# Binding the strands and proline-rich loop of a carboxypeptidase regulatory-like domain

The site posed two chemical problems. Its strands presented small, mostly polar side chains and backbone groups in need of hydrogen-bond partners, while a neighbouring loop, rich in proline and glycine, offered an irregular and largely nonpolar surface. The target was a carboxypeptidase regulatory-like domain-containing protein from Planctomycetota, and the binder a 64-residue miniprotein.

Target: MGHSRRAIAFLCLSGVLLSGCGGDPLGRHAISGTVTLDGAPVENGTISFQPVDQGTTSSGTAFTGGTYSLSQENGLPVGKYLVTINAPKPGTGGTPSPDALPGDPLPPPQELIPPEWNVKSDQTIEVKEGGPFEFNFEIVTKRR

Starting binder: GEEIDFNQLGYISPNDDGTVNYIAQVKVDGKLYYLYFKSDKKQLSFDEAREKVKYYYERYKARQ

Modelled complex:
Amino acid sequence: MGHSRRAIAFLCLSGVLLSGCGGDPLGRHAISGTVTLDGAPVENGTISFQPVDQGTTSSGTAFTGGTYSLSQENGLPVGKYLVTINAPKPGTGGTPSPDALPGDPLPPPQELIPPEWNVKSDQTIEVKEGGPFEFNFEIVTKRR
Amino acid sequence: GEEIDFNQLGYISPNDDGTVNYIAQVKVDGKLYYLYFKSDKKQLSFDEAREKVKYYYERYKARQ
């Protein structure tokens, strides 16, 4: 007389079966990884992925703590992508005054990342059907 | 209308209230701007950042 587990199992299966029939129509994969500069995690930055061969699916994220992630909804289909990475040098650029309003212009921060990873990037990744979906970036300055 | 092209996002600093300050680089009609905004998120997608930038740029313009 006590078969209450049937209702819970039915609801779980019904939700998946009724709504998940086609999968992601864009075939996007979640991706993630690390970003280091001269061996140290990049504390704050942005990373972007722009299609090399197709101009319609680009994505990116701001990140902290030297790790980035894109969920499937913001992920990348199979293909080749140009990678750009930017990070402000701490203590450079404008600090908003206490009375600044959102949208107020600020002076640009100094860029930490060498131009080979942003304005002059030729850095690419390839997202493949079977993975990997983790892409780690180890940036080394050459000014020494 | 004005064409707002989001280029990149930078994190500037934390605030005492647990929010963080972001600076966004945008191009408006070929001219670069660096716009400030706050968020309670330490990571933002570009779609989230674009929405914030569009909203706050238009409010900045309305103050001018």
């Amino acid at each position: 007389m006590g078969h209450s587990r049937r209702a819970i199992a039915f609801l779980c299966l019904s939700g998946v079966l009724l709504s998940g029939c086609g999968g992601d129509p864009l075939g996007r994969h979640a991706i993630s990884g690390t970003v280091t500069l001269d061996g140290a995690p990049v504390e704050n930055g942005t990373i972007s992925f722009q299609p090399v061969d197709q101009g319609t699916t680009s994505s990116g994220t701001a990140f902290t703590g030297g790790t980035y992630s894109l969920s499937q909804e913001n992920g990348l289909p199979v293909g080749k992508y140009l990678v750009t990475i930017n990070a402000p040098k701490p203590g450079t650029g404008g600090t908003p005054s206490p009375d600044a309003l959102p949208g107020d212009p600020l002076p640009p921060p100094q860029e930490l990342i060498p131009p080979e990873w942003n304005v002059k990037s030729d850095q690419t990744i390839e997202v493949k059907e079977g993975g990997p979906f983790e892409f780690n970036f180890e940036i080394v300055t050459k000014r020494r | 209308g004005e064409e707002i092209d989001f280029n990149q996002l930078g994190y500037i600093s934390p605030n005492d209230d647990g929010t963080v300050n972001y600076i966004a680089q945008v191009k408006v009609d070929g001219k670069l701007y660096y716009l400030y905004f706050k968020s309670d998120k330490k990571q933002l997608s570009f779609d989230e950042a674009r929405e914030k930038v569009k909203y706050y740029y238009e409010r900045y313009k309305a103050r001018q």

All structures and binding outcomes described here were predicted by computation, and none was measured. Each design was made by mutating the best binder so far, the incumbent, and was compared with it.

## Strand 3 and the helical flank

Y34W was evaluated first, and the predicted verdict was a large gain. In the binder's third strand, tyrosine and tryptophan both paired their backbone with target L106 and rested against target P108. The unchanged contacts did not explain the gain, although the broader indole may have covered the proline better. This design became the incumbent.

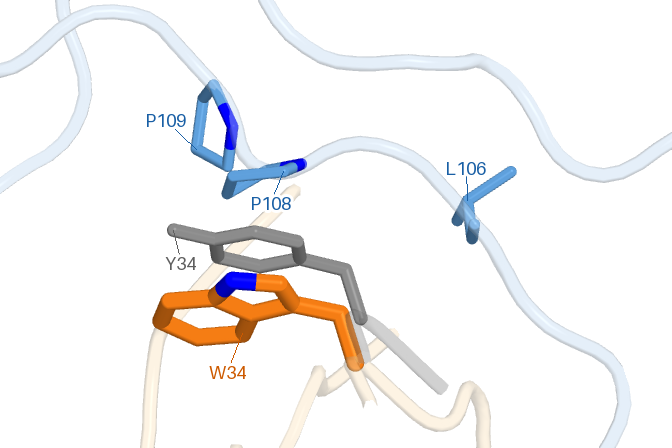
Y34W beside target L106, P108 and P109, with the old side chain gray, the new one orange and target residues blue. Each close-up shows one of several predicted models, with close polar atoms joined by dashes; the text goes by what most predictions agree on, which may be fewer bonds.

S45G+R50Y in the binder was expected to lower affinity sharply. Binder S45, in a loop, had lain against target N74, which glycine only grazed. Binder R50, in the helix, had touched target T57 and hydrogen-bonded to the backbone of S58, whereas tyrosine found no lasting partner. Either the lost contacts or a more flexible loop could have been responsible.

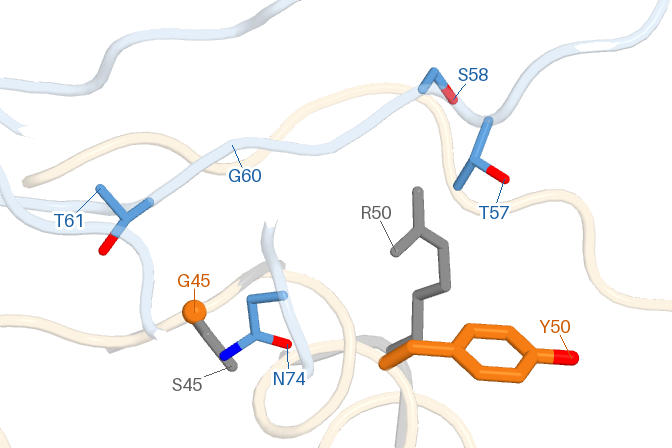
S45G+R50Y with target T57, S58, G60, T61 and N74.

As a variant of the incumbent, Y11L+W34Y+L35F+Y36W was predicted to be a much weaker binder. No reliable bound arrangement emerged. Binder Y11 had hydrogen-bonded to target N44, which a leucine side chain cannot do, and binder Y36 had sat among target P96, A100, L101 and L106, where tryptophan may have been too bulky. The four effects could not be separated.

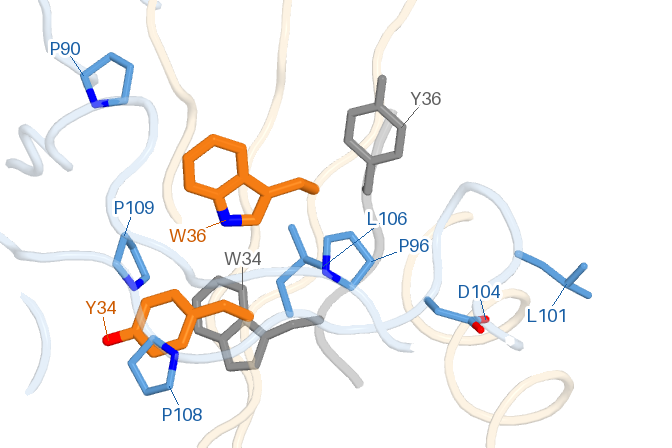
Y36W and W34Y with target P96, L101, D104, L106 and P108.

I23Y+L44D+F46Y+Y56D was flagged for a possible large loss of affinity. The model could not place it with confidence. Binder L44 and F46 had paired their backbones with target A62 and G60, while binder I23 and Y56 had covered target L106 and P102, respectively. Two new carboxylates, in place of a hydrocarbon and a ring, were plausibly costly to bury.

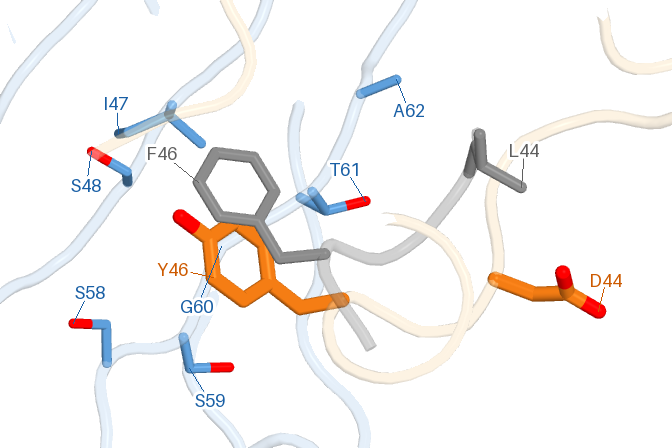
F46Y and L44D along target S48, S59, G60, T61 and A62.

## Strand 1 and its polar neighbours

The computed verdict on Q8Y+N21F was greatly reduced binding. In the incumbent, binder Q8 only brushed target N86, and binder N21, in the second strand, lay against target P96. With rings replacing both amides, the binding mode became uncertain. Crowding was a possible cause, but could not be assigned to either position.

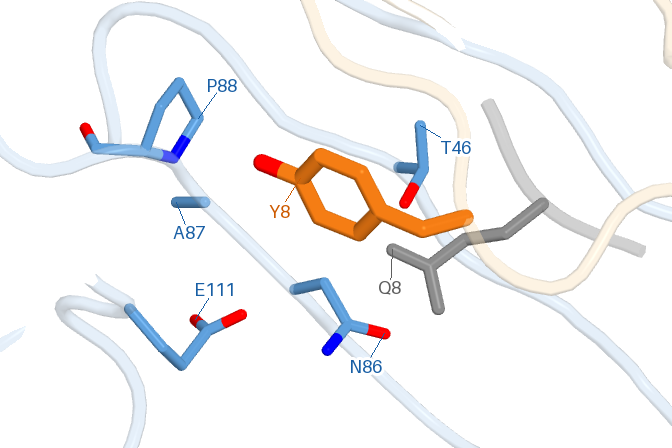
Q8Y near target T46, N86, A87 and P88.

The predicted effect of Q8M on affinity was strongly detrimental. Methionine, like glutamine, made only glancing contact with target N86, so the contacts did not account for the loss. Because the two side chains are similar in size, the result suggested that polarity mattered at this position.

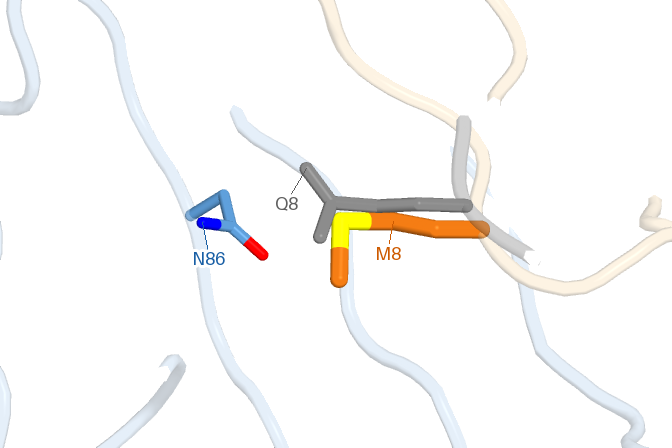
Q8M beside target N86.

Evaluation of Q8N+I12M returned a predicted gain. The shorter amide of binder N8 hydrogen-bonded to target N86. At binder position 12, where isoleucine had made only fleeting contacts, the flexible methionine settled against target G94, P96 and L106. Binder S13 also gained a hydrogen bond to the backbone of target G94, and binder L35 reached target P105. Either mutation might have helped, and both passed into the new incumbent.

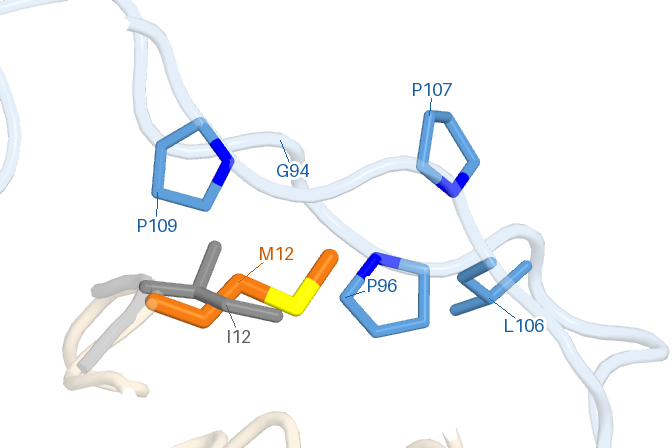
I12M with target G94, P96, L106, P107 and P109.

L9V in the binder was expected to weaken affinity greatly. Binder L9 had bonded through its backbone to target T46 and packed against the same residue, but the valine design had no dependable pose. Valine retains the backbone groups and usually suits a strand, so the likelier problem was its shorter reach or its branching close to the main chain.

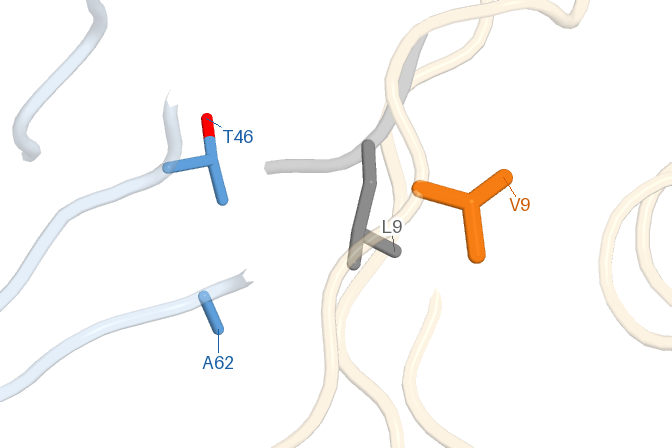
L9V with target T46 and A62.

## Aromatic side chains across the interface

Relative to the incumbent, S45T+F46N+Y56W+R63S was modelled as a far weaker binder. Its position on the target was unresolved. Binder F46 had spread over target S48, S59, G60 and T61, a flat patch that asparagine would cover poorly. Binder R63 had formed a salt bridge with target D104 and a hydrogen bond to the backbone of P102, both probably beyond serine's reach. No single mutation could be blamed.

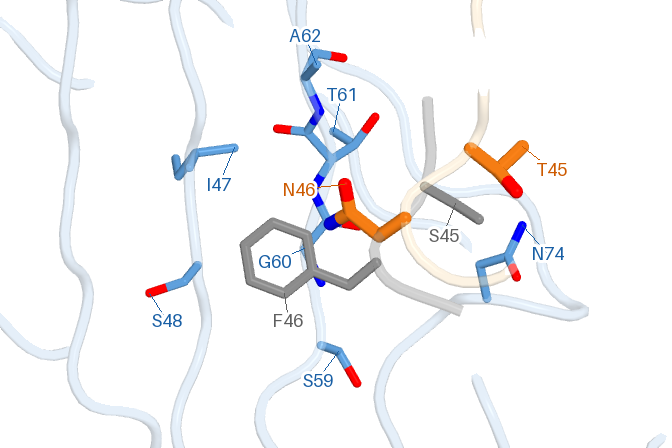
F46N and S45T, laid onto the earlier design's pose, with target S48, S59, G60, T61 and N74.

The prediction for Y36S flagged a large loss of affinity. Binder Y36 had packed against target P96, A100, L101, P102 and L106 while pairing its backbone with G103 and D104. With serine, no convincing complex formed. This single mutation suggested that the ring gathered the nonpolar loop around itself, and that backbone pairing alone could not hold it.

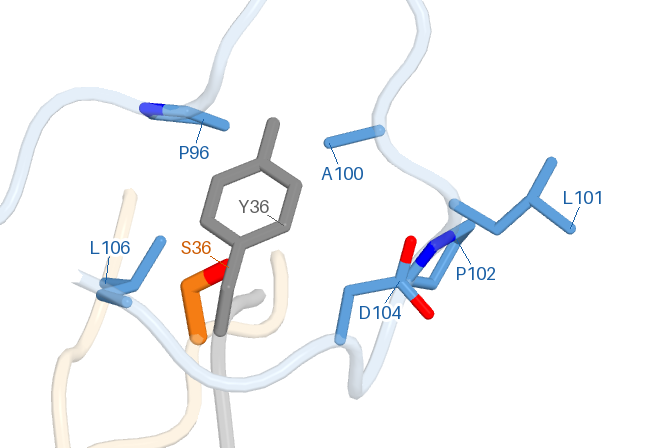
Y36S among target P96, A100, L101, P102, D104 and L106.

For Y11L+W34Y, the modelled verdict was much poorer binding. Again, no pose could be trusted. Binder Y11 had hydrogen-bonded to target N44 and packed against N44, G45 and P88, a mixed surface suited to a ring bearing a hydroxyl. Y11L was the likelier cause of the lost pose, since the starting binder had docked with Y34, although giving up tryptophan may also have contributed.

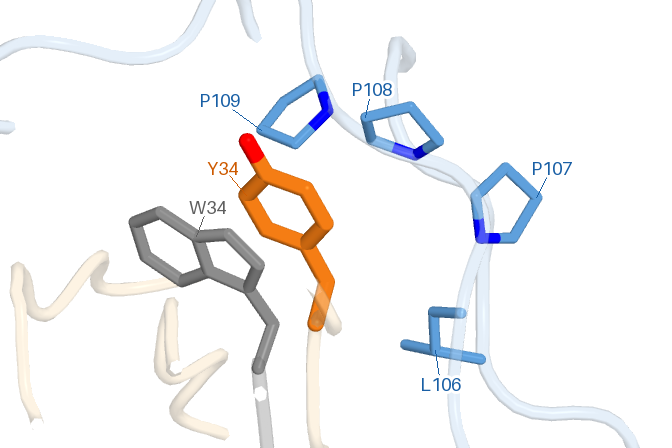
W34Y beside target L106, P107, P108 and P109.

## The binder's sheet between the target's strands and loop

The expected effect of L9R+M12I+W34Y+F46N on affinity was severely detrimental. Binder R9 hydrogen-bonded to target N86, binder N8 lost that bond, and binder G10 took over the backbone bond to target T46. Binder I12 lay on target N44, G45 and A62, away from the loop, and binder Y11 left N44. Together these changes suggested that the first strand had slipped. Binder N46 kept its backbone pairing with target G60 but packed only against S59.

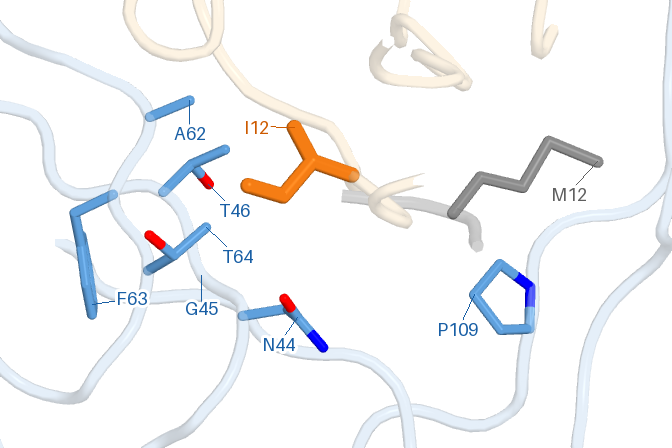
M12I with target N44, G45, T46, A62 and P109.

L9F+V26A+W34Y+L35Y was assessed as a large predicted loss. The binder adopted a different pose, in which its F9 merely skimmed target T46 and nearby residues, without leucine's backbone bond. Binder Y34 added a hydrogen bond to target E111, while binder Y35 touched target P105 but lost G103. Binder position 26 had no persistent target contact either way. The new contacts apparently did not compensate for the displacement.

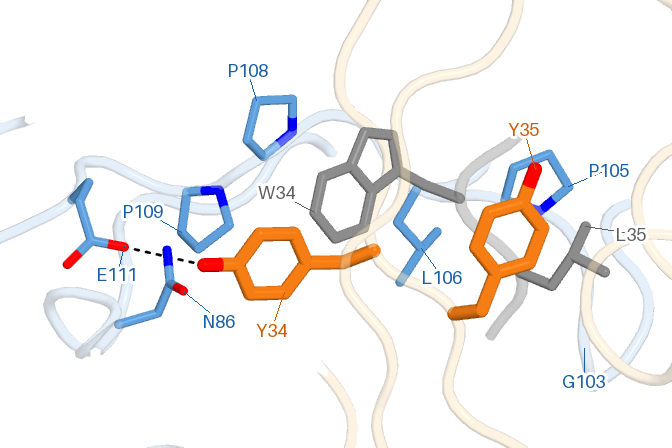
W34Y and L35Y with target G103, P105, L106, P108 and E111.

Y11L+L35Y+Q43E+R63I in the binder was expected to lower affinity substantially. The model found no credible placement. Binder Q43 had been marginal to the interface, and binder L35 had lain on target G103 and P105. The other two mutations removed side chains that bonded to target N44 and D104, plausibly leaving polar groups unsatisfied, although neither was tested alone.

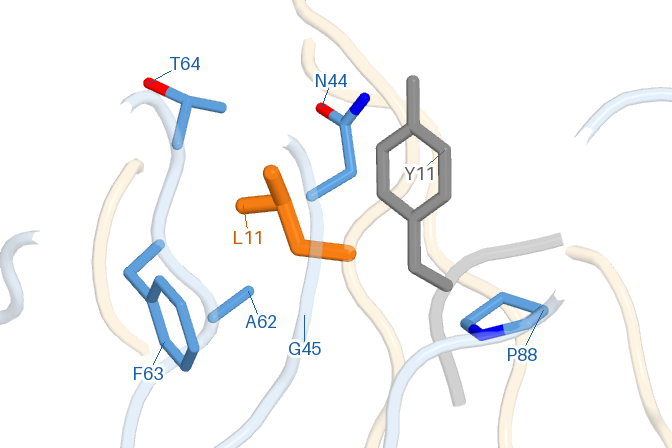
Y11L near target N44, G45, A62 and P88.

As a variant of the incumbent, N7L+M12L+W34Y+L35M was predicted to be a stronger binder. Binder L12 packed against target G93, P96 and P109, exchanging methionine's G94 and L106 contacts for more proline surface. Binder Y34 kept tryptophan's contacts, M35 retained target G103 but lost P105, and binder Y60 gained target D104. Binder position 7 stayed clear of the target. Leucine's fit against the prolines was a plausible but unisolated explanation, and tyrosine at 34 was evidently compatible with a gain. All four mutations were carried forward.

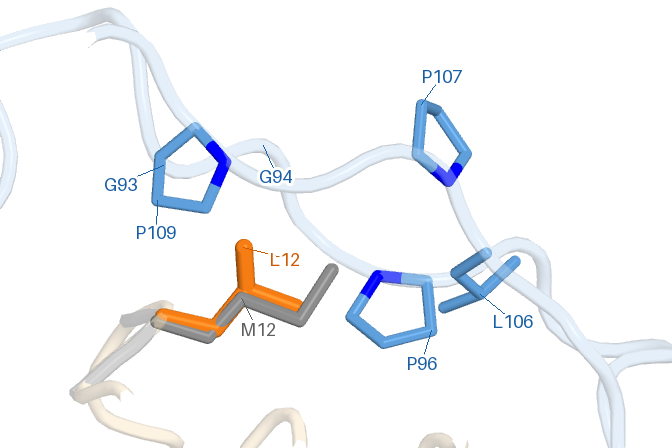
M12L with target G93, G94, P96, L106 and P109.

L12K+I23M+Y36V+F37N was flagged for a possible steep fall in affinity. The pose changed, with binder K12 moving to target A62 and binder M23 leaving target L106 for T46. Binder V36 kept only faint contact with the loop and lost tyrosine's backbone pairing, while binder position 37 remained peripheral. Removing the ring and placing a charge where leucine had met prolines may both have released the loop.

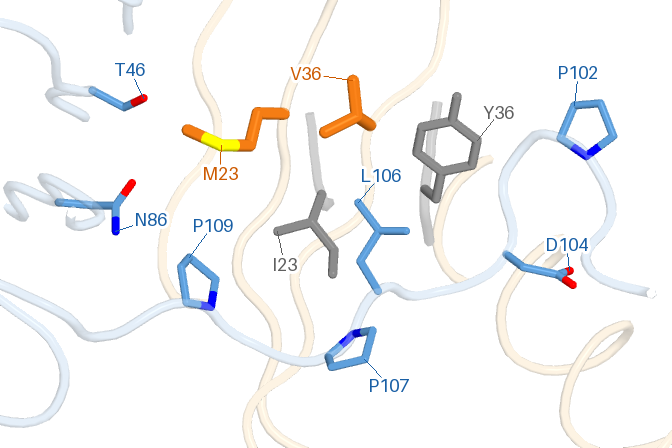
Y36V and I23M with target T46, P102, D104 and L106.

## What the target asked of a binder

The best design overall was the one produced by N7L+M12L+W34Y+L35M, which differed from the start by N7L+Q8N+I12L+L35M. Its interface was modelled with confidence, and it was predicted to bind far better than the starting binder.

Final binder: GEEIDFLNLGYLSPNDDGTVNYIAQVKVDGKLYYMYFKSDKKQLSFDEAREKVKYYYERYKARQ

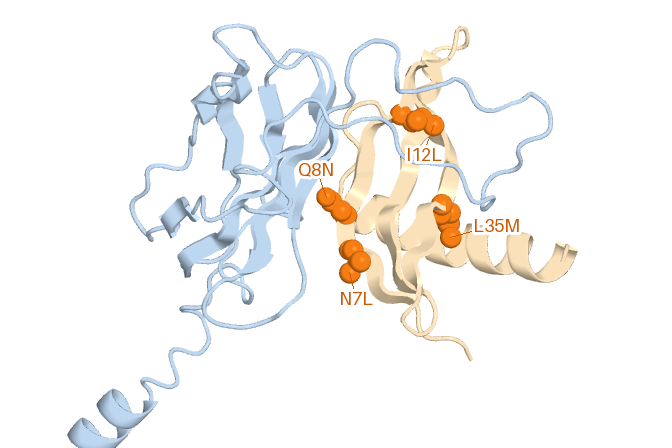
The final complex, with the target pale blue, the binder pale orange and side chains that differ from the start shown as orange spheres.

The predictions favored a binder that paired its backbone with both the target's strands and its loop, through binder positions 9, 34, 36, 44 and 46. Single mutations gave the clearest evidence for keeping tyrosine at binder position 36, amid the nonpolar loop, and leucine at 9, against target T46. They also pointed to a polar side chain at 8, where asparagine bonded to target N86. Position 34 suited an aromatic ring over target P108: tryptophan was better in the starting context, but tyrosine served in the best design.

Combined mutations gave weaker support for leucine or methionine at binder position 12, near target P96, and for retaining binder Y11 at target N44, F46 over target G60, R50 at target S58 and R63 at target D104. The predictions disfavored shrinking binder residues 9 or 36 and putting methionine at 8. Less certainly, they argued against charges at binder positions 9, 12, 44 and 56, and against removing the side chains that satisfied the target's polar groups.